Q: The target is the S-Ena type endospore appendage of Aneurinibacillus aneurinilyticus: MGCKDGMGFTCCPEKEFVQDKLCCDIRLTTTTATTVYILDSSIACAGLFASGMIKNCNTAVTDTLTVTFLRGTTTIRTITIPAGGCAAFTVSGFDTINVVAAAATPEAPAVGEICITPRYRIG

The starting nanobody is: DVQLVESGGGSVQAGGSLRLSCAASGRNLDDYLMAWFRQAPGKEREFVVAIVWINGAPSYADSVKGRFTISVDNAKDTVYLQMNSLKPEDTAVYYCAAKSLTIPNGDDYQYWGLGTQVTVSS

A: All structures and binding effects here are computed predictions, not experimental findings.

Q: Numbering sequentially along each chain, what do the nanobody swaps S59H, T102K and Y109I do?

A: They are predicted to destabilize the complex greatly. Originally, Ser59 in CDR2 rests against target Thr64. In CDR3, Thr102 contacts target Leu70 and Asn98, while Tyr109 hydrogen-bonds to the backbone of target Ala102, which an isoleucine side chain cannot do. The variant has no reliable pose, so its contacts are unknown.

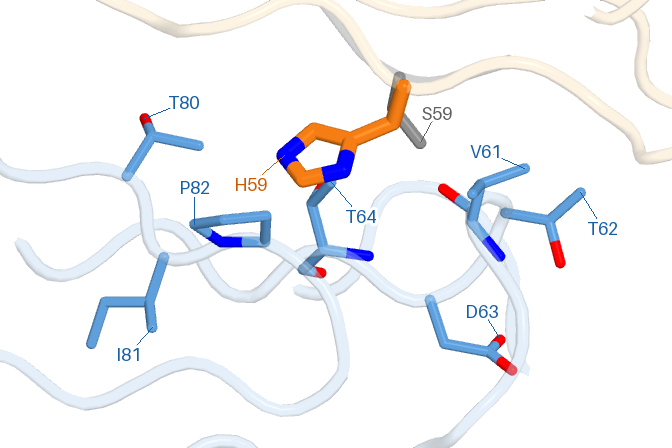
S59H on the earlier design's pose near target Thr62 and Thr64, with the old side chain gray, the new one orange and target residues blue. The close-ups each come from a single predicted structure, whose polar contacts are dashed; the text counts only contacts that most of the models share.

Q: What about L101F, T102N and I103L, all in CDR3?

A: Strong destabilization is predicted. Leu101 normally lies against target Thr66 and Val100, Thr102 meets target Leu70, and Ile103 grazes target Ala33. A rigid ring may fit poorly, or asparagine may suit Leu70 less, but the new placement is uncertain.

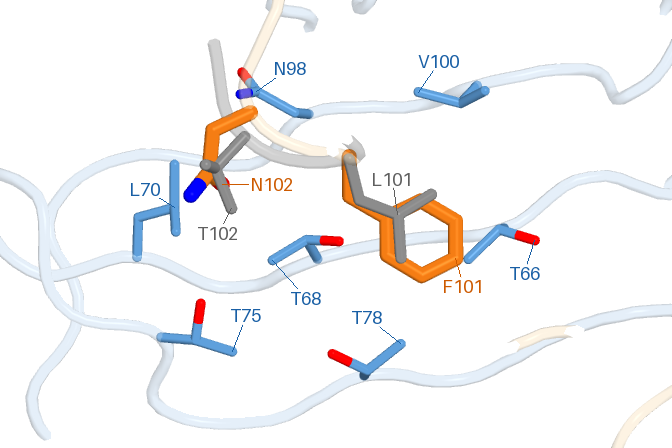
L101F and T102N on the earlier pose, near target Thr66, Leu70 and Val100.

Q: And D31S, L33Y and D108E?

A: This variant is predicted to be far less stable in complex, with no dependable pose. In the starting CDR1, Asp31 hydrogen-bonds to target Thr75 and Leu33 touches target Ala102; Asp108 in CDR3 skims target Thr31. Serine might be too short, or tyrosine too bulky.

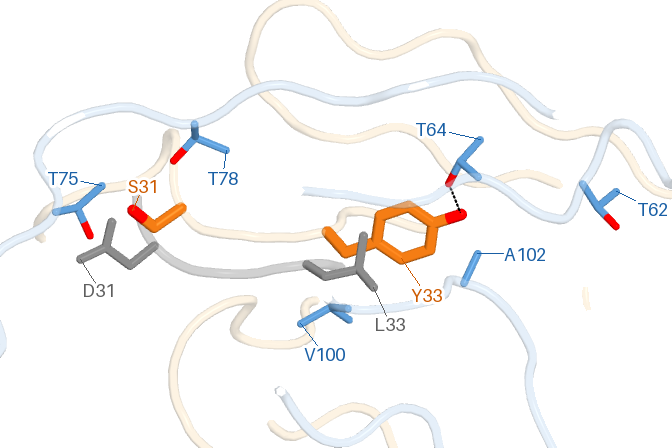
L33Y and D31S, with target Thr75 and Ala102.

Q: How do K99I, G106T and D107I fare in CDR3?

A: They are predicted to destabilize the complex. Isoleucine cannot reproduce Lys99's hydrogen bond to the backbone of target Thr31. Gly106 bonds through its backbone to target Thr32, which Asp107 brushes. Branched side chains could restrict this loop, though its new contacts are unresolved.

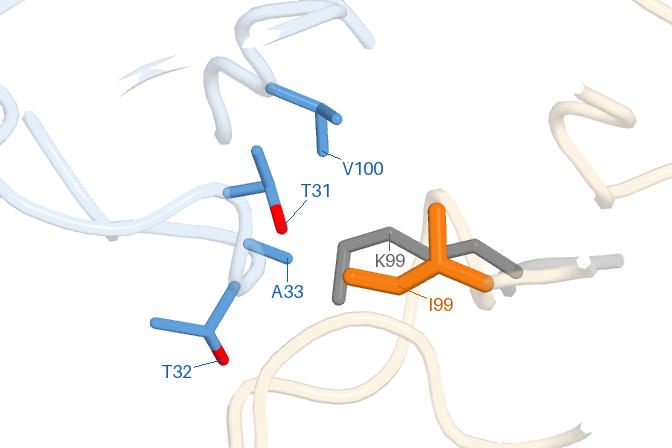
K99I beside target Thr31 and Thr32.

Q: What happens with A50H, L101Y and Y109W?

A: The prediction is a large destabilization. Ala50 in CDR2 just reaches target Ala102, Tyr109 bonds to that residue, and Leu101 sits on target Thr66 and Val100. All three side chains grow, so crowding is plausible, but no trustworthy pose confirms it.

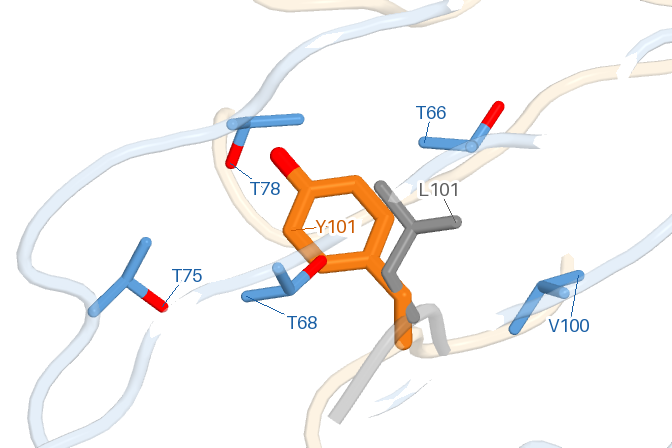
L101Y on the earlier pose, near target Thr66 and Val100.

Q: And A50L, N55Y and D107E?

A: These are predicted to destabilize the complex severely. In CDR2, Ala50 grazes target Ala102 and Asn55 skims target Thr78 through Thr80; in CDR3, Asp107 brushes target Thr32. Such light contacts do not explain the loss, and the new ones are unclear.

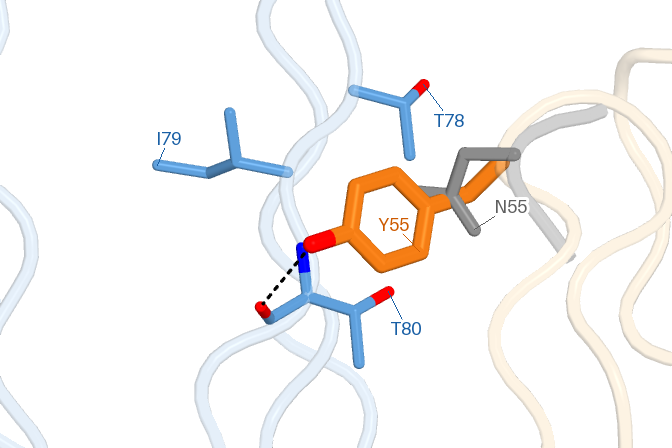
N55Y beside target Thr78, Ile79 and Thr80.

Q: What do T102L, G106R and Y109V do in CDR3?

A: Together they bring a steep predicted destabilization, with no settled pose. Leucine could in principle suit target Leu70, Thr102's neighbour. However, valine cannot make Tyr109's bond to target Ala102, and arginine may disturb the backbone where Gly106 meets target Thr32.

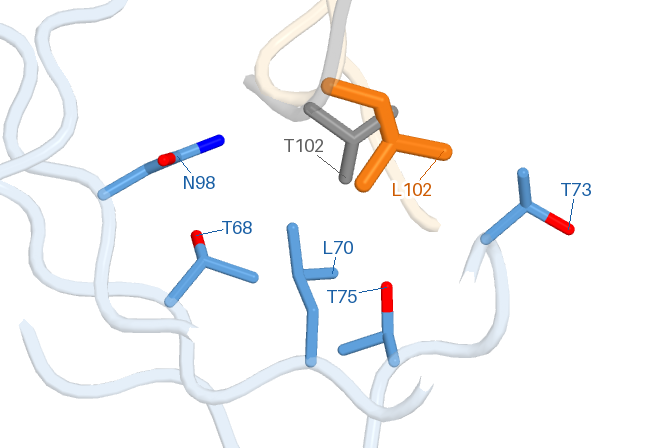
T102L on the earlier pose, near target Leu70 and Asn98.

Q: How about P58I, N105Y and D107G?

A: The complex is predicted to be heavily destabilized, so the starting design remains the running best. Pro58 in CDR2 only grazes target Thr64, as Asn105 and Asp107 in CDR3 do target Thr32. Losing proline and adding glycine might loosen the loops, but the variant cannot be placed reliably.

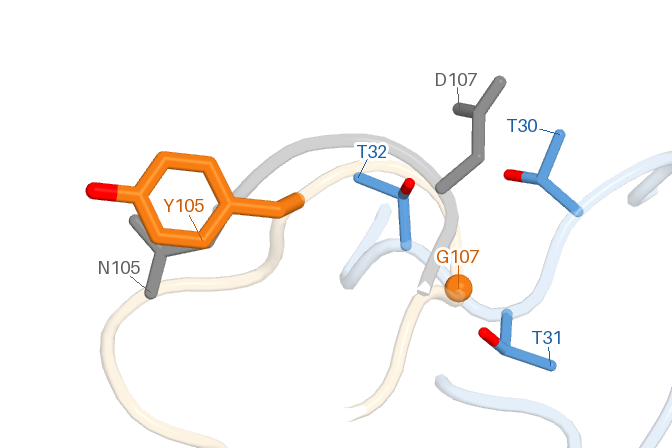
N105Y and D107G on the earlier pose, near target Thr30, Thr31 and Thr32.

Q: What about A57Y, T102I and N105D?

A: They are predicted to stabilize the complex, and all three enter the running best. In CDR2, Ala57 touches only target Thr80, whereas tyrosine's broad ring also reaches target Thr64 and Pro82. In CDR3, Ile102 keeps the backbone bond to target Asn98 and offers target Leu70 a more hydrophobic partner.

Asp105 turns a glancing contact into a backbone hydrogen bond with target Thr32, and the unchanged Asp108 gains a bond to the backbone of target Thr31. Both packing and bonding may help; no swap can be credited alone.

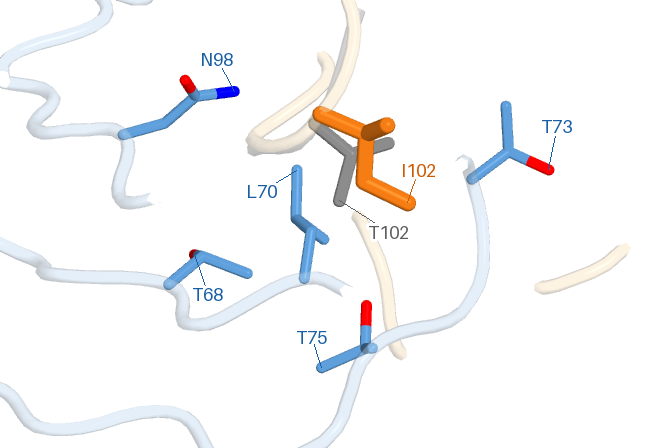
T102I beside target Leu70 and Asn98.

Q: And K99V with I103D, in CDR3?

A: The pair is predicted to stabilize the complex further and joins the running best. Lys99's packing against target Thr32 gives way to faint valine contacts with target Thr31 and Val100. Ile103 grazes target Ala33, and aspartate adds only light touches on target Thr32 and Asn98. The benefit may be indirect, since nanobody Asp108 now leans on target Thr30 and bonds through its backbone to target Thr32.

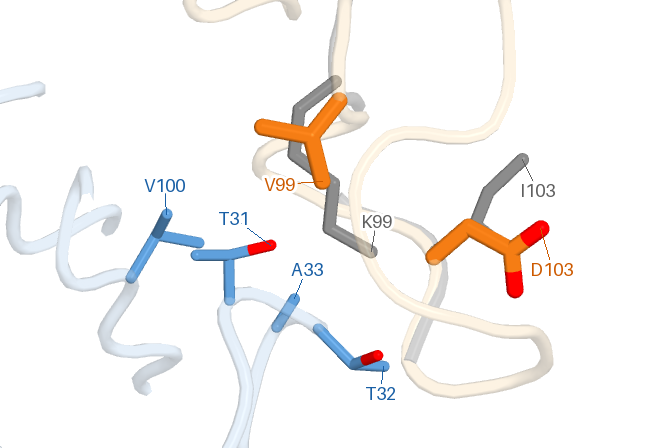
K99V and I103D, with target Thr31, Thr32, Ala33 and Val100.

Q: What follows from Y57E and Y109M?

A: A large destabilization is predicted relative to the running best. There, Tyr57 covers target Thr64 and Thr80, while Tyr109 rests on target Thr31 and bonds to target Ala102. Losing both rings and their hydroxyls probably costs packing and that bond, though the new arrangement is uncertain.

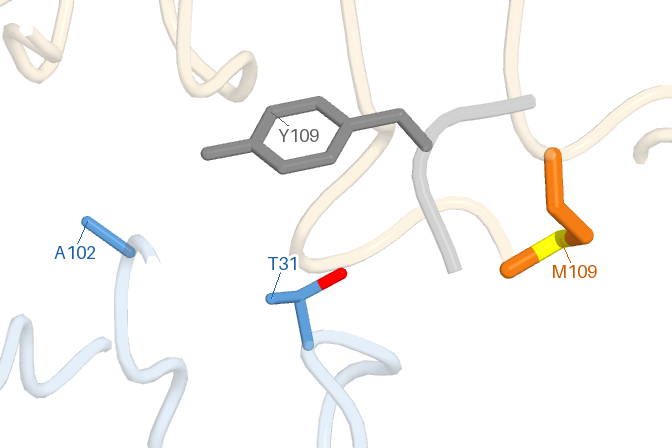
Y109M on the earlier pose, near target Thr31 and Ala102.

Q: How do Y57S and L101F fare?

A: They are predicted to destabilize the complex sharply, leaving no clear pose. Serine is probably too small to span target Thr64 and Thr80. Phenylalanine may upset Leu101's fit on target Thr66 and Val100, along with its backbone bond to target Asn98.

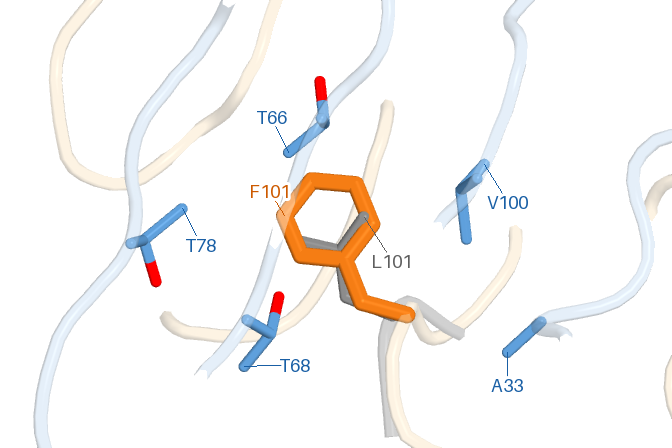
L101F on the earlier pose, near target Thr66 and Val100.

Q: And A50Y with D108N?

A: Predicted stability falls a long way. Asp108 contacts target Thr30 through Thr32, and neutral asparagine could alter its hydrogen bonds despite a similar shape. Alternatively, tyrosine may not fit where Ala50 grazes target Ala102. No reliable pose distinguishes these explanations.

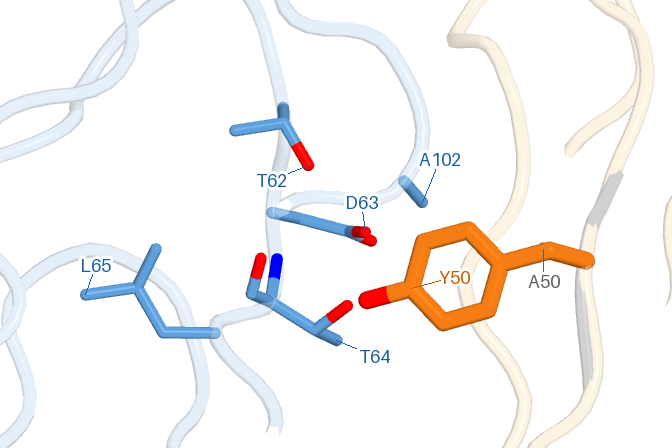
A50Y on the earlier pose, near target Thr64 and Ala102.

Q: What about N55D, S59D and S100K?

A: This set is predicted to destabilize the complex greatly. In the running best, Asn55 hydrogen-bonds to target Thr80, Ser59 meets target Thr64, and Ser100 in CDR3 skims target Ala33 and Val100. The new contacts are unknown, but burying charges against these uncharged residues could be costly.

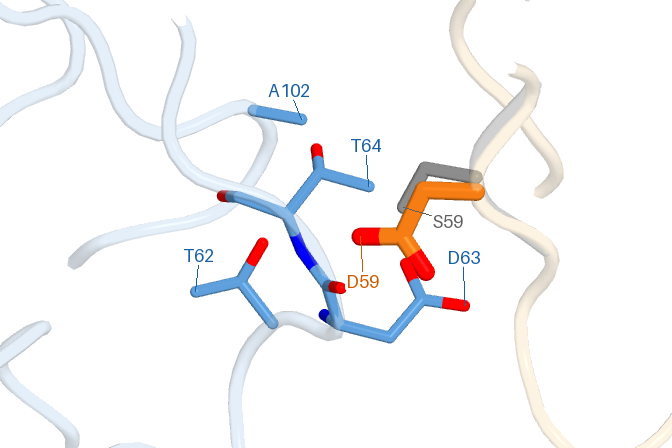
S59D on the earlier pose, near target Asp63 and Thr64.

Q: What do N55Y, D107G and Y109E do?

A: Major destabilization is predicted, with an unresolved pose. Each swap replaces a hydrogen-bonding residue: Asn55 bonds to target Thr80, Asp107's backbone to target Thr32, and Tyr109 to target Ala102. Tyrosine may be too large at 55, glycine too flexible at 107, or glutamate a poor substitute for a ring.

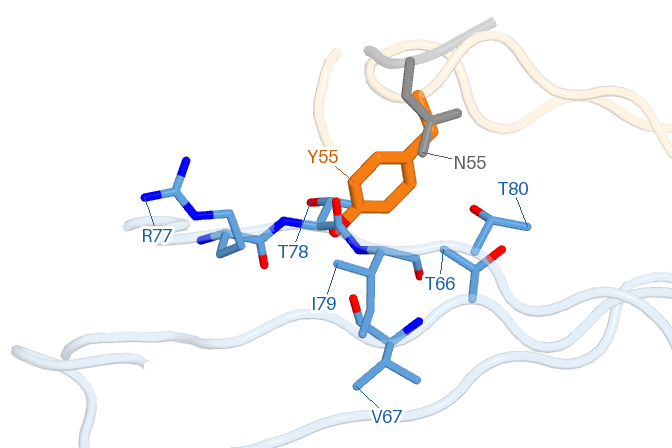
N55Y on the earlier pose, near target Thr78, Ile79 and Thr80.

Q: Which design is best overall?

A: The one carrying A57Y, K99V, T102I, I103D and N105D. These swaps together are predicted to stabilize the complex greatly over the start, with a confidently modelled interface.

Its sequence is: DVQLVESGGGSVQAGGSLRLSCAASGRNLDDYLMAWFRQAPGKEREFVVAIVWINGYPSYADSVKGRFTISVDNAKDTVYLQMNSLKPEDTAVYYCAAVSLIDPDGDDYQYWGLGTQVTVSS

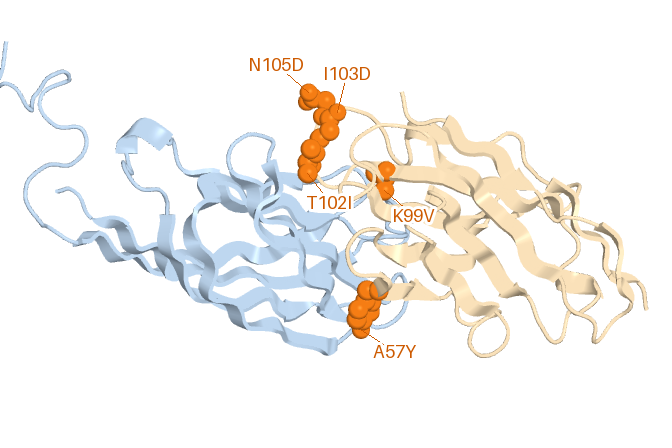
The whole final complex, with the target pale blue, the nanobody pale orange and side chains that differ from the start as orange spheres.

Q: What does this target want from a binder?

A: The predictions favor hydrophobic packing on its threonine-rich strands: nanobody Val52 and Leu101 on target Thr66, Ile54 on target Thr78, Ile102 on target Leu70, and aromatic Tyr57 across target Thr64 and Thr80. Nanobody Leu33 and framework Phe47 cover the target's loop at Ala102.

They also favor hydrogen bonds from nanobody Asp31, Asn55, Asp108 and Tyr109 to target Thr75, Thr80, Thr31 and Ala102, respectively, with the CDR3 backbone engaging target Thr32 and Asn98.

They disfavor variants that enlarge nanobody Ala50, put a ring at 101, or replace Tyr57 or Tyr109. Because every variant combines swaps, these single-position preferences remain inferences.